Researcher: The target is a pyrin domain-containing protein from Neobatrachia: MGLTVRDALVYALENLEKMGFKKFRNKLPEIEVKPNYRRIPRGKLEDKDWGDVADLIREYYKDVYGVEVTLEVLDKINEKKVAEDLQKQLQNGNRMP

The starting design is a 67-residue minibinder: WKAKYFQLLMLGIKVFSGKINKPDAIPEYERLLREVKEAAKAEGAEEYEEEIEDLAEEVKEEIAAAQ

Modelled complex:
């Protein structure tokens, strides 16, 4: 099981239902991004699976901003549970007392 | 180690979103980086050292860009 940012993004995206993932891919090119970054072209997201989308997010935004972009898109498509679960995973890091 | 790795990521996110200022972020970054490297070594996760270093550099860049 992967323990990196890529794996966390893939895990979140693959927990979306089919409709949720479609909404994610459609919303991702529409978000506003910081001036130093470019939007991912809609054409690059066509026919991509969760791993490909996670890779594109990391390519365009790197790990830190990529997580923020992912969380923002999840919130905007009303997938707040998935966003909350991702945040909890990242904050807790699967920590055991 | 992965708990510390994701804590380091979360520090970067806090810096990016302005939830922590630069003077407070620097000691946290140094502590977390040391702890994640030590934990990875102790847990036999040396194969992830490059991934840890890449994240550390990205977080360091975010801190440097912060006000």
């Amino acid at each position: 099981m992967g323990l990196t940012v890529r794996d966390a993004l893939v895990y979140a995206l693959e927990n979306l239902e089919k409709m949720g993932f479609k909404k994610f891919r459609n919303k991702l090119p529409e978000i506003e991004v910081k001036p130093n970054y470019r939007r991912i072209p809609r054409g690059k997201l066509e026919d991509k699976d969760w791993g490909d989308v996670a890779d594109l997010i990391r390519e365009y935004y790197k790990d830190v901003y990529g997580v923020e972009v992912t969380l923002e898109v999840l919130d905007k498509i009303n997938e707040k549970k998935v966003a909350e679960d991702l945040q909890k995973q990242l904050q807790n890091g699967n920590r055991m007392p | 180690w992965k708990a510390k790795y994701f804590q380091l990521l979360m520090l970067g996110i806090k810096v990016f979103s302005g939830k922590i200022n630069k003077p407070d972020a620097i000691p946290e970054y140094e502590r977390l980086l040391r702890e994640v490297k030590e934990a990875a070594k102790a847990e036999g996760a040396e194969e992830y050292e490059e991934e840890i270093e890449d994240l550390a550099e990205e977080v360091k860049e975010e801190i440097a860009a912060a006000q």

How does it sit?

Modeller: Every structure and binding outcome here is computed, not measured. Binder helix 1 lays Y5, F6, L9 and M10 across a largely hydrophobic patch including target L3, V5 and L90, while F16 meets target K34, Y65 and E68. On helix 3, E51 pairs with target R58, and E58 hydrogen-bonds to the backbone of target D63 and V64.

Researcher: What do K2R and Q7I do?

Modeller: They are predicted to be tolerated, and the starting design remains the incumbent. Arginine only grazes target L3, where lysine rested, and position 7 makes no lasting contact either way.

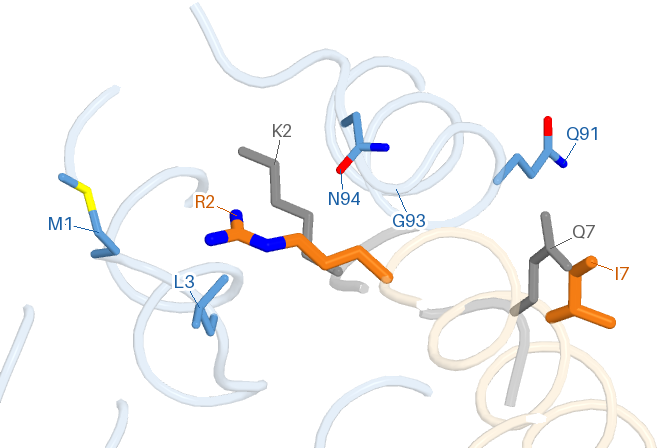
K2R and Q7I, with old side chains gray, new ones orange, and target residues including L3 and N94 blue. Each close-up shows one of several predicted models, with close polar atoms joined by dashes; the discussion ignores those that don't recur across predictions.

Researcher: And L9I, M10Q, F16H and E58L?

Modeller: That design comes out behind in the prediction. It has no reliable placement, so the cause is unclear. It alters three hydrophobic contacts on helix 1 and removes the side chain bonding to the target backbone at D63 and V64.

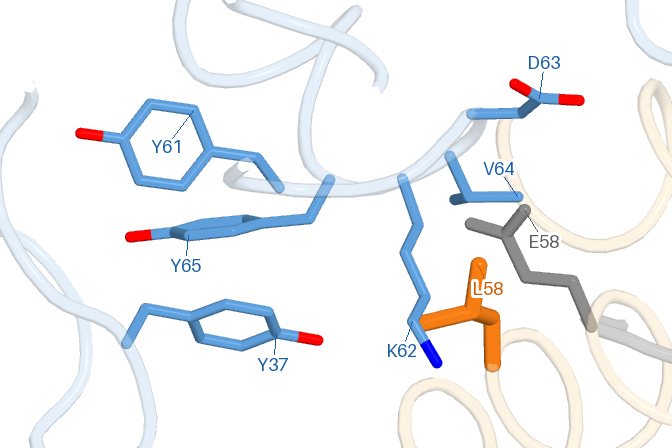
E58L beside target K62, D63 and V64.

Researcher: What about L9H with E58L?

Modeller: Binding is predicted to be weaker, again without a dependable pose. Histidine may be too polar for L9's place among target V5, V64 and L90, and leucine's side chain cannot hydrogen-bond. Either could be responsible.

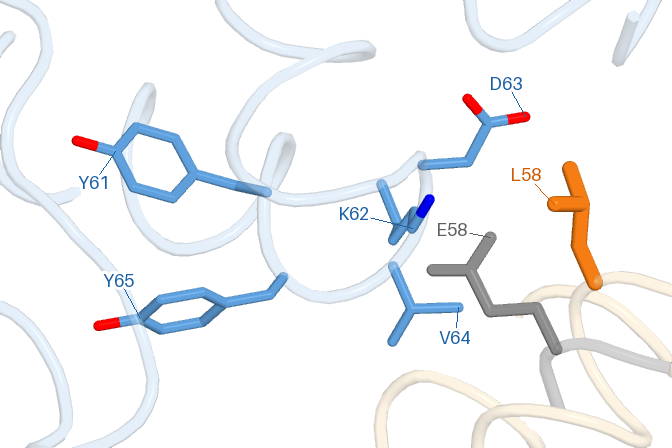
E58L with target residues Y61 to Y65.

Researcher: F16L and E58S?

Modeller: This pair comes out far ahead in the prediction and becomes the incumbent. L16 keeps phenylalanine's partners and adds target V64. S58 keeps the backbone hydrogen bonds without putting a negative charge beside target D63. Elsewhere, binder D54 gains a salt bridge to target R58. Both mutations plausibly help, but their shares cannot be separated.

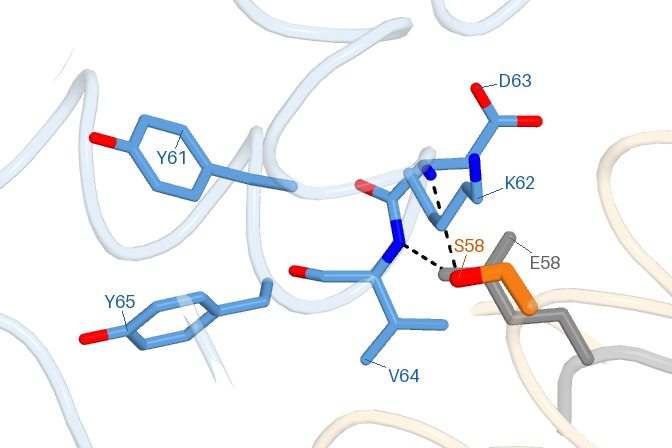
E58S next to target D63 and V64.

Researcher: How do A3L and L16R fare?

Modeller: They are predicted to be damaging and are dropped. R16 forms a salt bridge with target E68 but also approaches target K34, whose positive charge may offset it. Leucine at binder position 3 only brushes target M96, against which alanine sat.

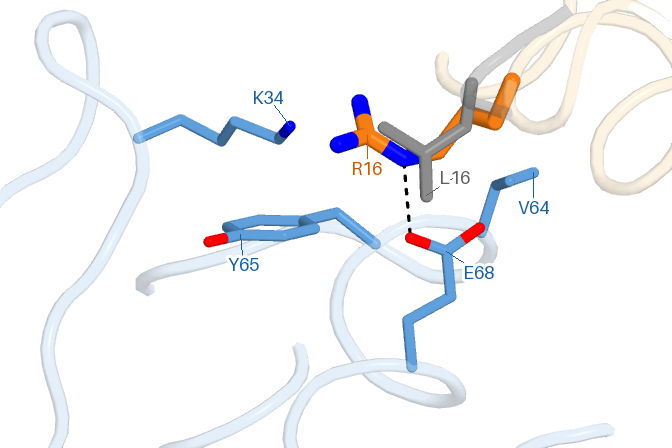
L16R among target K34, V64, Y65 and E68.

Researcher: What happens with A3M, S17R, K37R and D54R?

Modeller: The design is predicted to bind more tightly, and all four carry forward. Where serine had no stable contact, R17 makes a salt bridge to target E68 and a hydrogen bond to target Q87, a plausible source of the gain. R54 lies against target R58 and D63, although it turns attraction to R58 into a meeting of like charges. Neither M3 nor R37, on helix 2, holds a contact.

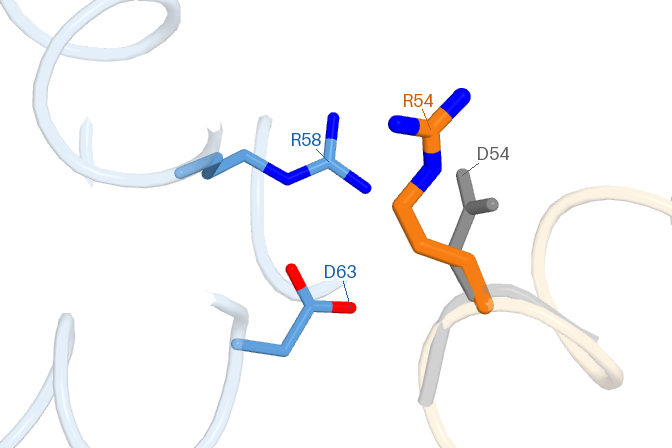
D54R beside target R58 and D63.

Researcher: And F6Q, R17F, R54L and A65R?

Modeller: They fall behind the incumbent in the prediction. Glutamine gives up most of F6's packing around target L3 and L90, F17 loses arginine's polar links, and L54 scarcely reaches the target. New contacts from R65 to target N36 and Y37 apparently do not compensate.

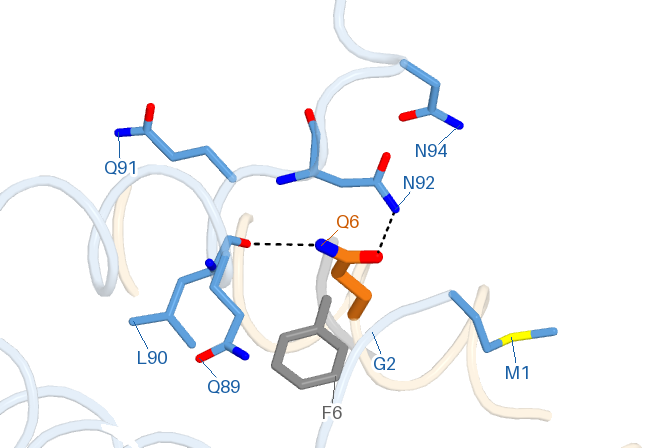
F6Q near target G2, Q89 and L90.

Researcher: K2N, F6M, G12K and E61Q?

Modeller: Much weaker binding is predicted, with no trustworthy pose to explain it. Methionine removes F6's ring, and lysine adds bulk and charge where G12 lay near target V64, but both are only suspects.

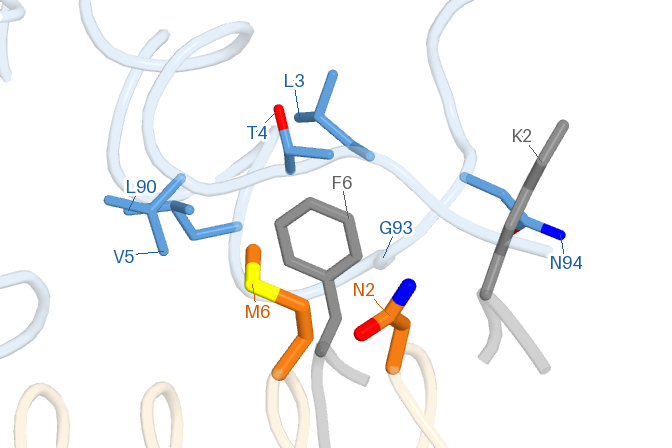
F6M and K2N with target L3, T4, L90 and N94.

Researcher: What about F6L, I13E, Y48R and R54M?

Modeller: These are predicted to be severely damaging, and the binder's placement is uncertain. The aromatic rings of F6 and Y48, both against target T4, are gone, and E13 could bring a negative charge near target E68.

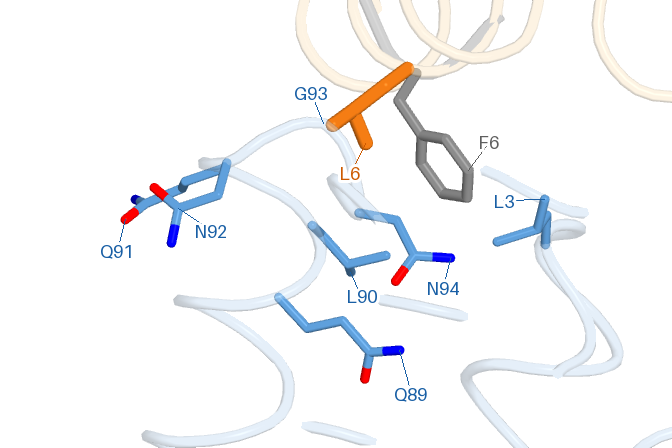
F6L laid onto the earlier design's pose, near target L3, L90 and G93.

Researcher: G12A, L16F, L55F and E62F?

Modeller: That design lands far behind in the prediction, with no convincing arrangement on the target. All four mutations add bulk around target V64, so crowding is possible. Phenylalanine also cannot reproduce binder E62's salt bridge to target K34 or hydrogen bond to target Y37.

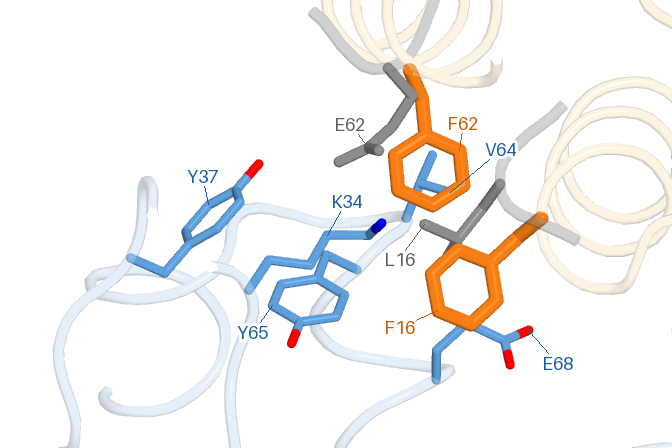
L16F and E62F around target K34, Y37 and V64.

Researcher: How about K2D, L16F, L55A and A65G?

Modeller: The design is predicted to bind more weakly, so the incumbent stays. D2 gains a hydrogen bond to target N94, but F16 lacks leucine's contact with target V64, and binder L9 loses target L90. Positions 55 and 65 had only marginal contacts to give up.

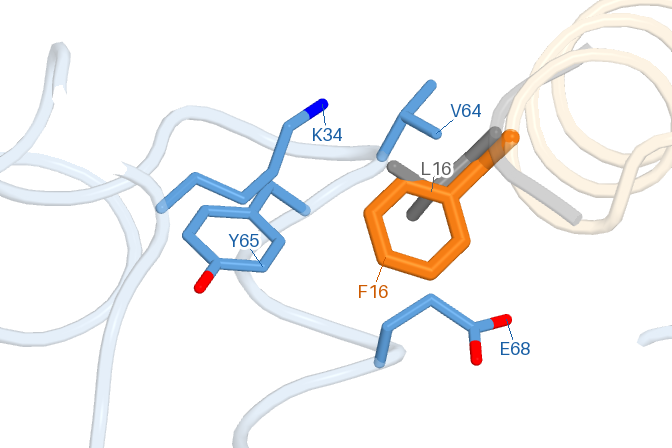
L16F with target K34, V64, Y65 and E68.

Researcher: And L16W with R17I?

Modeller: The prediction puts them far behind. Tryptophan, like phenylalanine, misses target V64, suggesting that leucine fits here better than a ring. Isoleucine meanwhile forfeits R17's links to target E68 and Q87, so the cost may be shared.

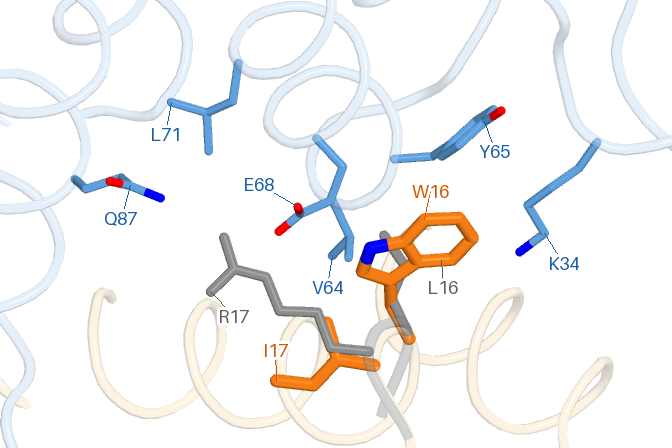
L16W and R17I near target V64, E68 and Q87.

Researcher: What do I13L and R54E do?

Modeller: They come out about level in the prediction and are not kept. L13 settles against target V64 and V67, which isoleucine only skimmed, and E54 forms a salt bridge with target R58. Both look favorable, so the contacts do not explain the tie.

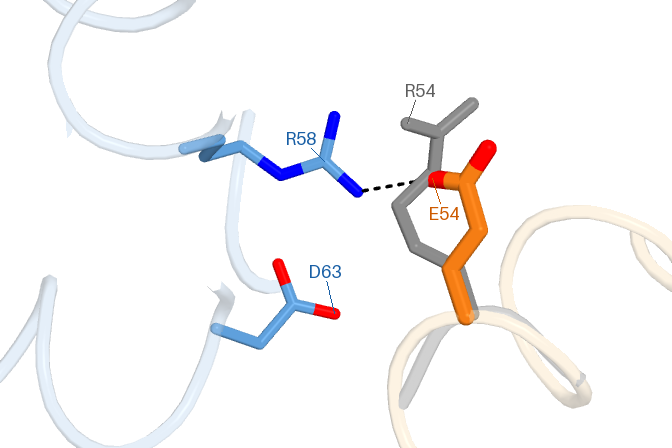
R54E beside target R58 and D63.

Researcher: K2R, R17K, R37K and S58D?

Modeller: The set is predicted to be tolerated, leaving the incumbent in place. K17 preserves the salt bridge to target E68, and D58 preserves the backbone hydrogen bonds despite its charge near target D63. Those bonds may matter more than neutrality at position 58.

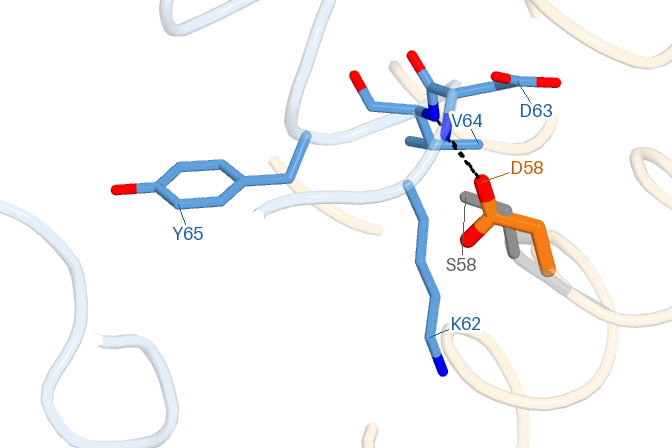
S58D alongside target K62, D63 and V64.

Researcher: What about I13L with E61S?

Modeller: This design comes out ahead in the prediction and becomes the incumbent. L13 again rests on target V64 and V67, while S61 hydrogen-bonds to target K62, which glutamate hardly reached. Since I13L gave no gain alongside R54E, the benefit may lie in S61 or the combination.

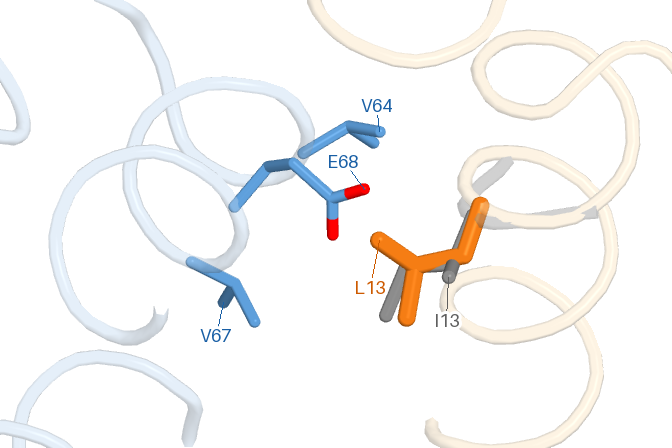
I13L with target V64, V67 and E68.

Researcher: K2Q and K41V?

Modeller: Predicted binding is essentially unchanged, and neither is kept. Glutamine lies against target L3 as lysine did, and position 41, on helix 2, has no stable contact before or after.

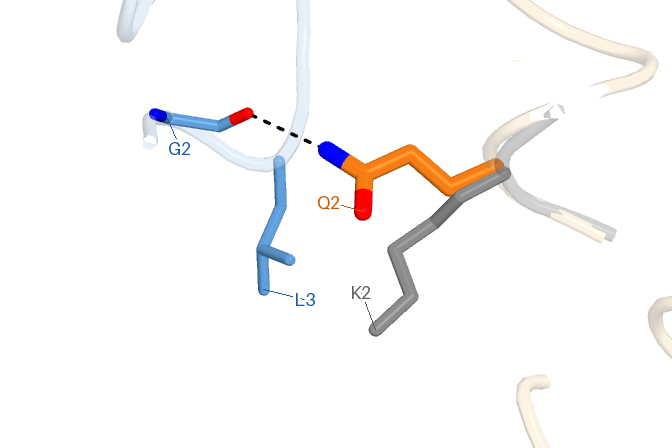
K2Q near target G2 and L3.

Researcher: And Y5L with R17K?

Modeller: They are predicted to be highly damaging. Leucine loses Y5's close fit against target T4 and V5 and its hydrogen bond to the V5 backbone, and binder L9 loses V5 too. K17 still pairs with target E68 and appeared in a tolerated design, making Y5L the likelier cause.

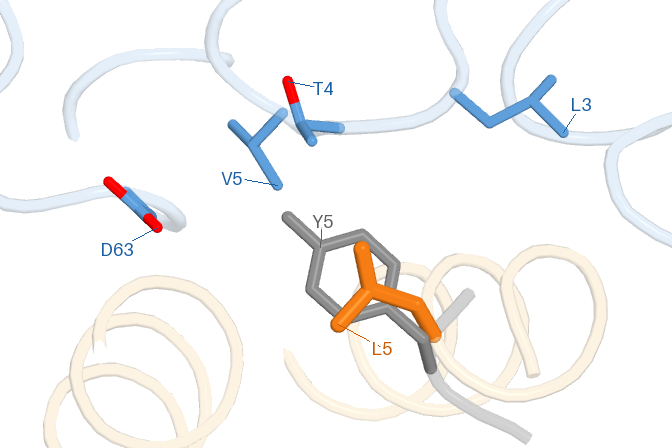
Y5L beside target L3, T4 and V5.

Researcher: Which design is best overall?

Modeller: The one carrying A3M, I13L, F16L, S17R, K37R, D54R, E58S and E61S. It has a confidently modelled interface and comes out far ahead of the start in the prediction: WKMKYFQLLMLGLKVLRGKINKPDAIPEYERLLREVREAAKAEGAEEYEEEIERLAESVKSEIAAAQ

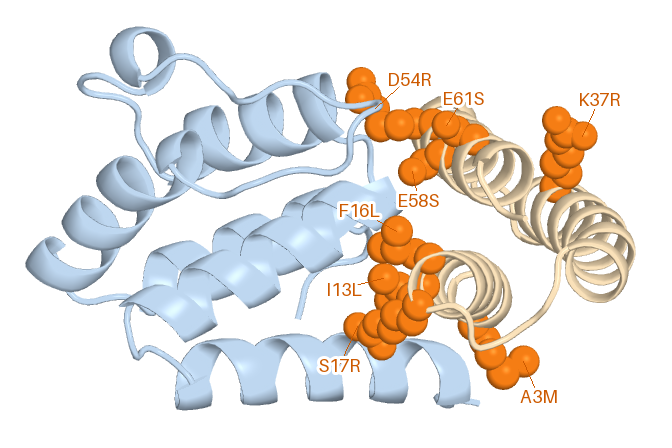
The final complex, with the target pale blue, the binder pale orange and mutated side chains as orange spheres.

Researcher: What does this target want from a binder?

Modeller: The mutations came in groups, so single-position preferences are inferences. On helix 1, the predictions favor aromatic Y5 and F6 with hydrophobic L9 and M10 around target L3, V5 and L90, leucines at 13 and 16 against target V64, and a positive side chain at 17 facing target E68.

On helix 3, they favor a small hydrogen-bonding residue at 58 for the target backbone, serine at 61 for target K62, and glutamate at 62 for target K34 and Y37. Binder position 2 accepts several polar residues, and 54 appears to accept either charge.

The predictions argue against removing the rings at 5 and 6, placing a ring or arginine at 16, making 17 or 58 hydrophobic, or crowding target V64.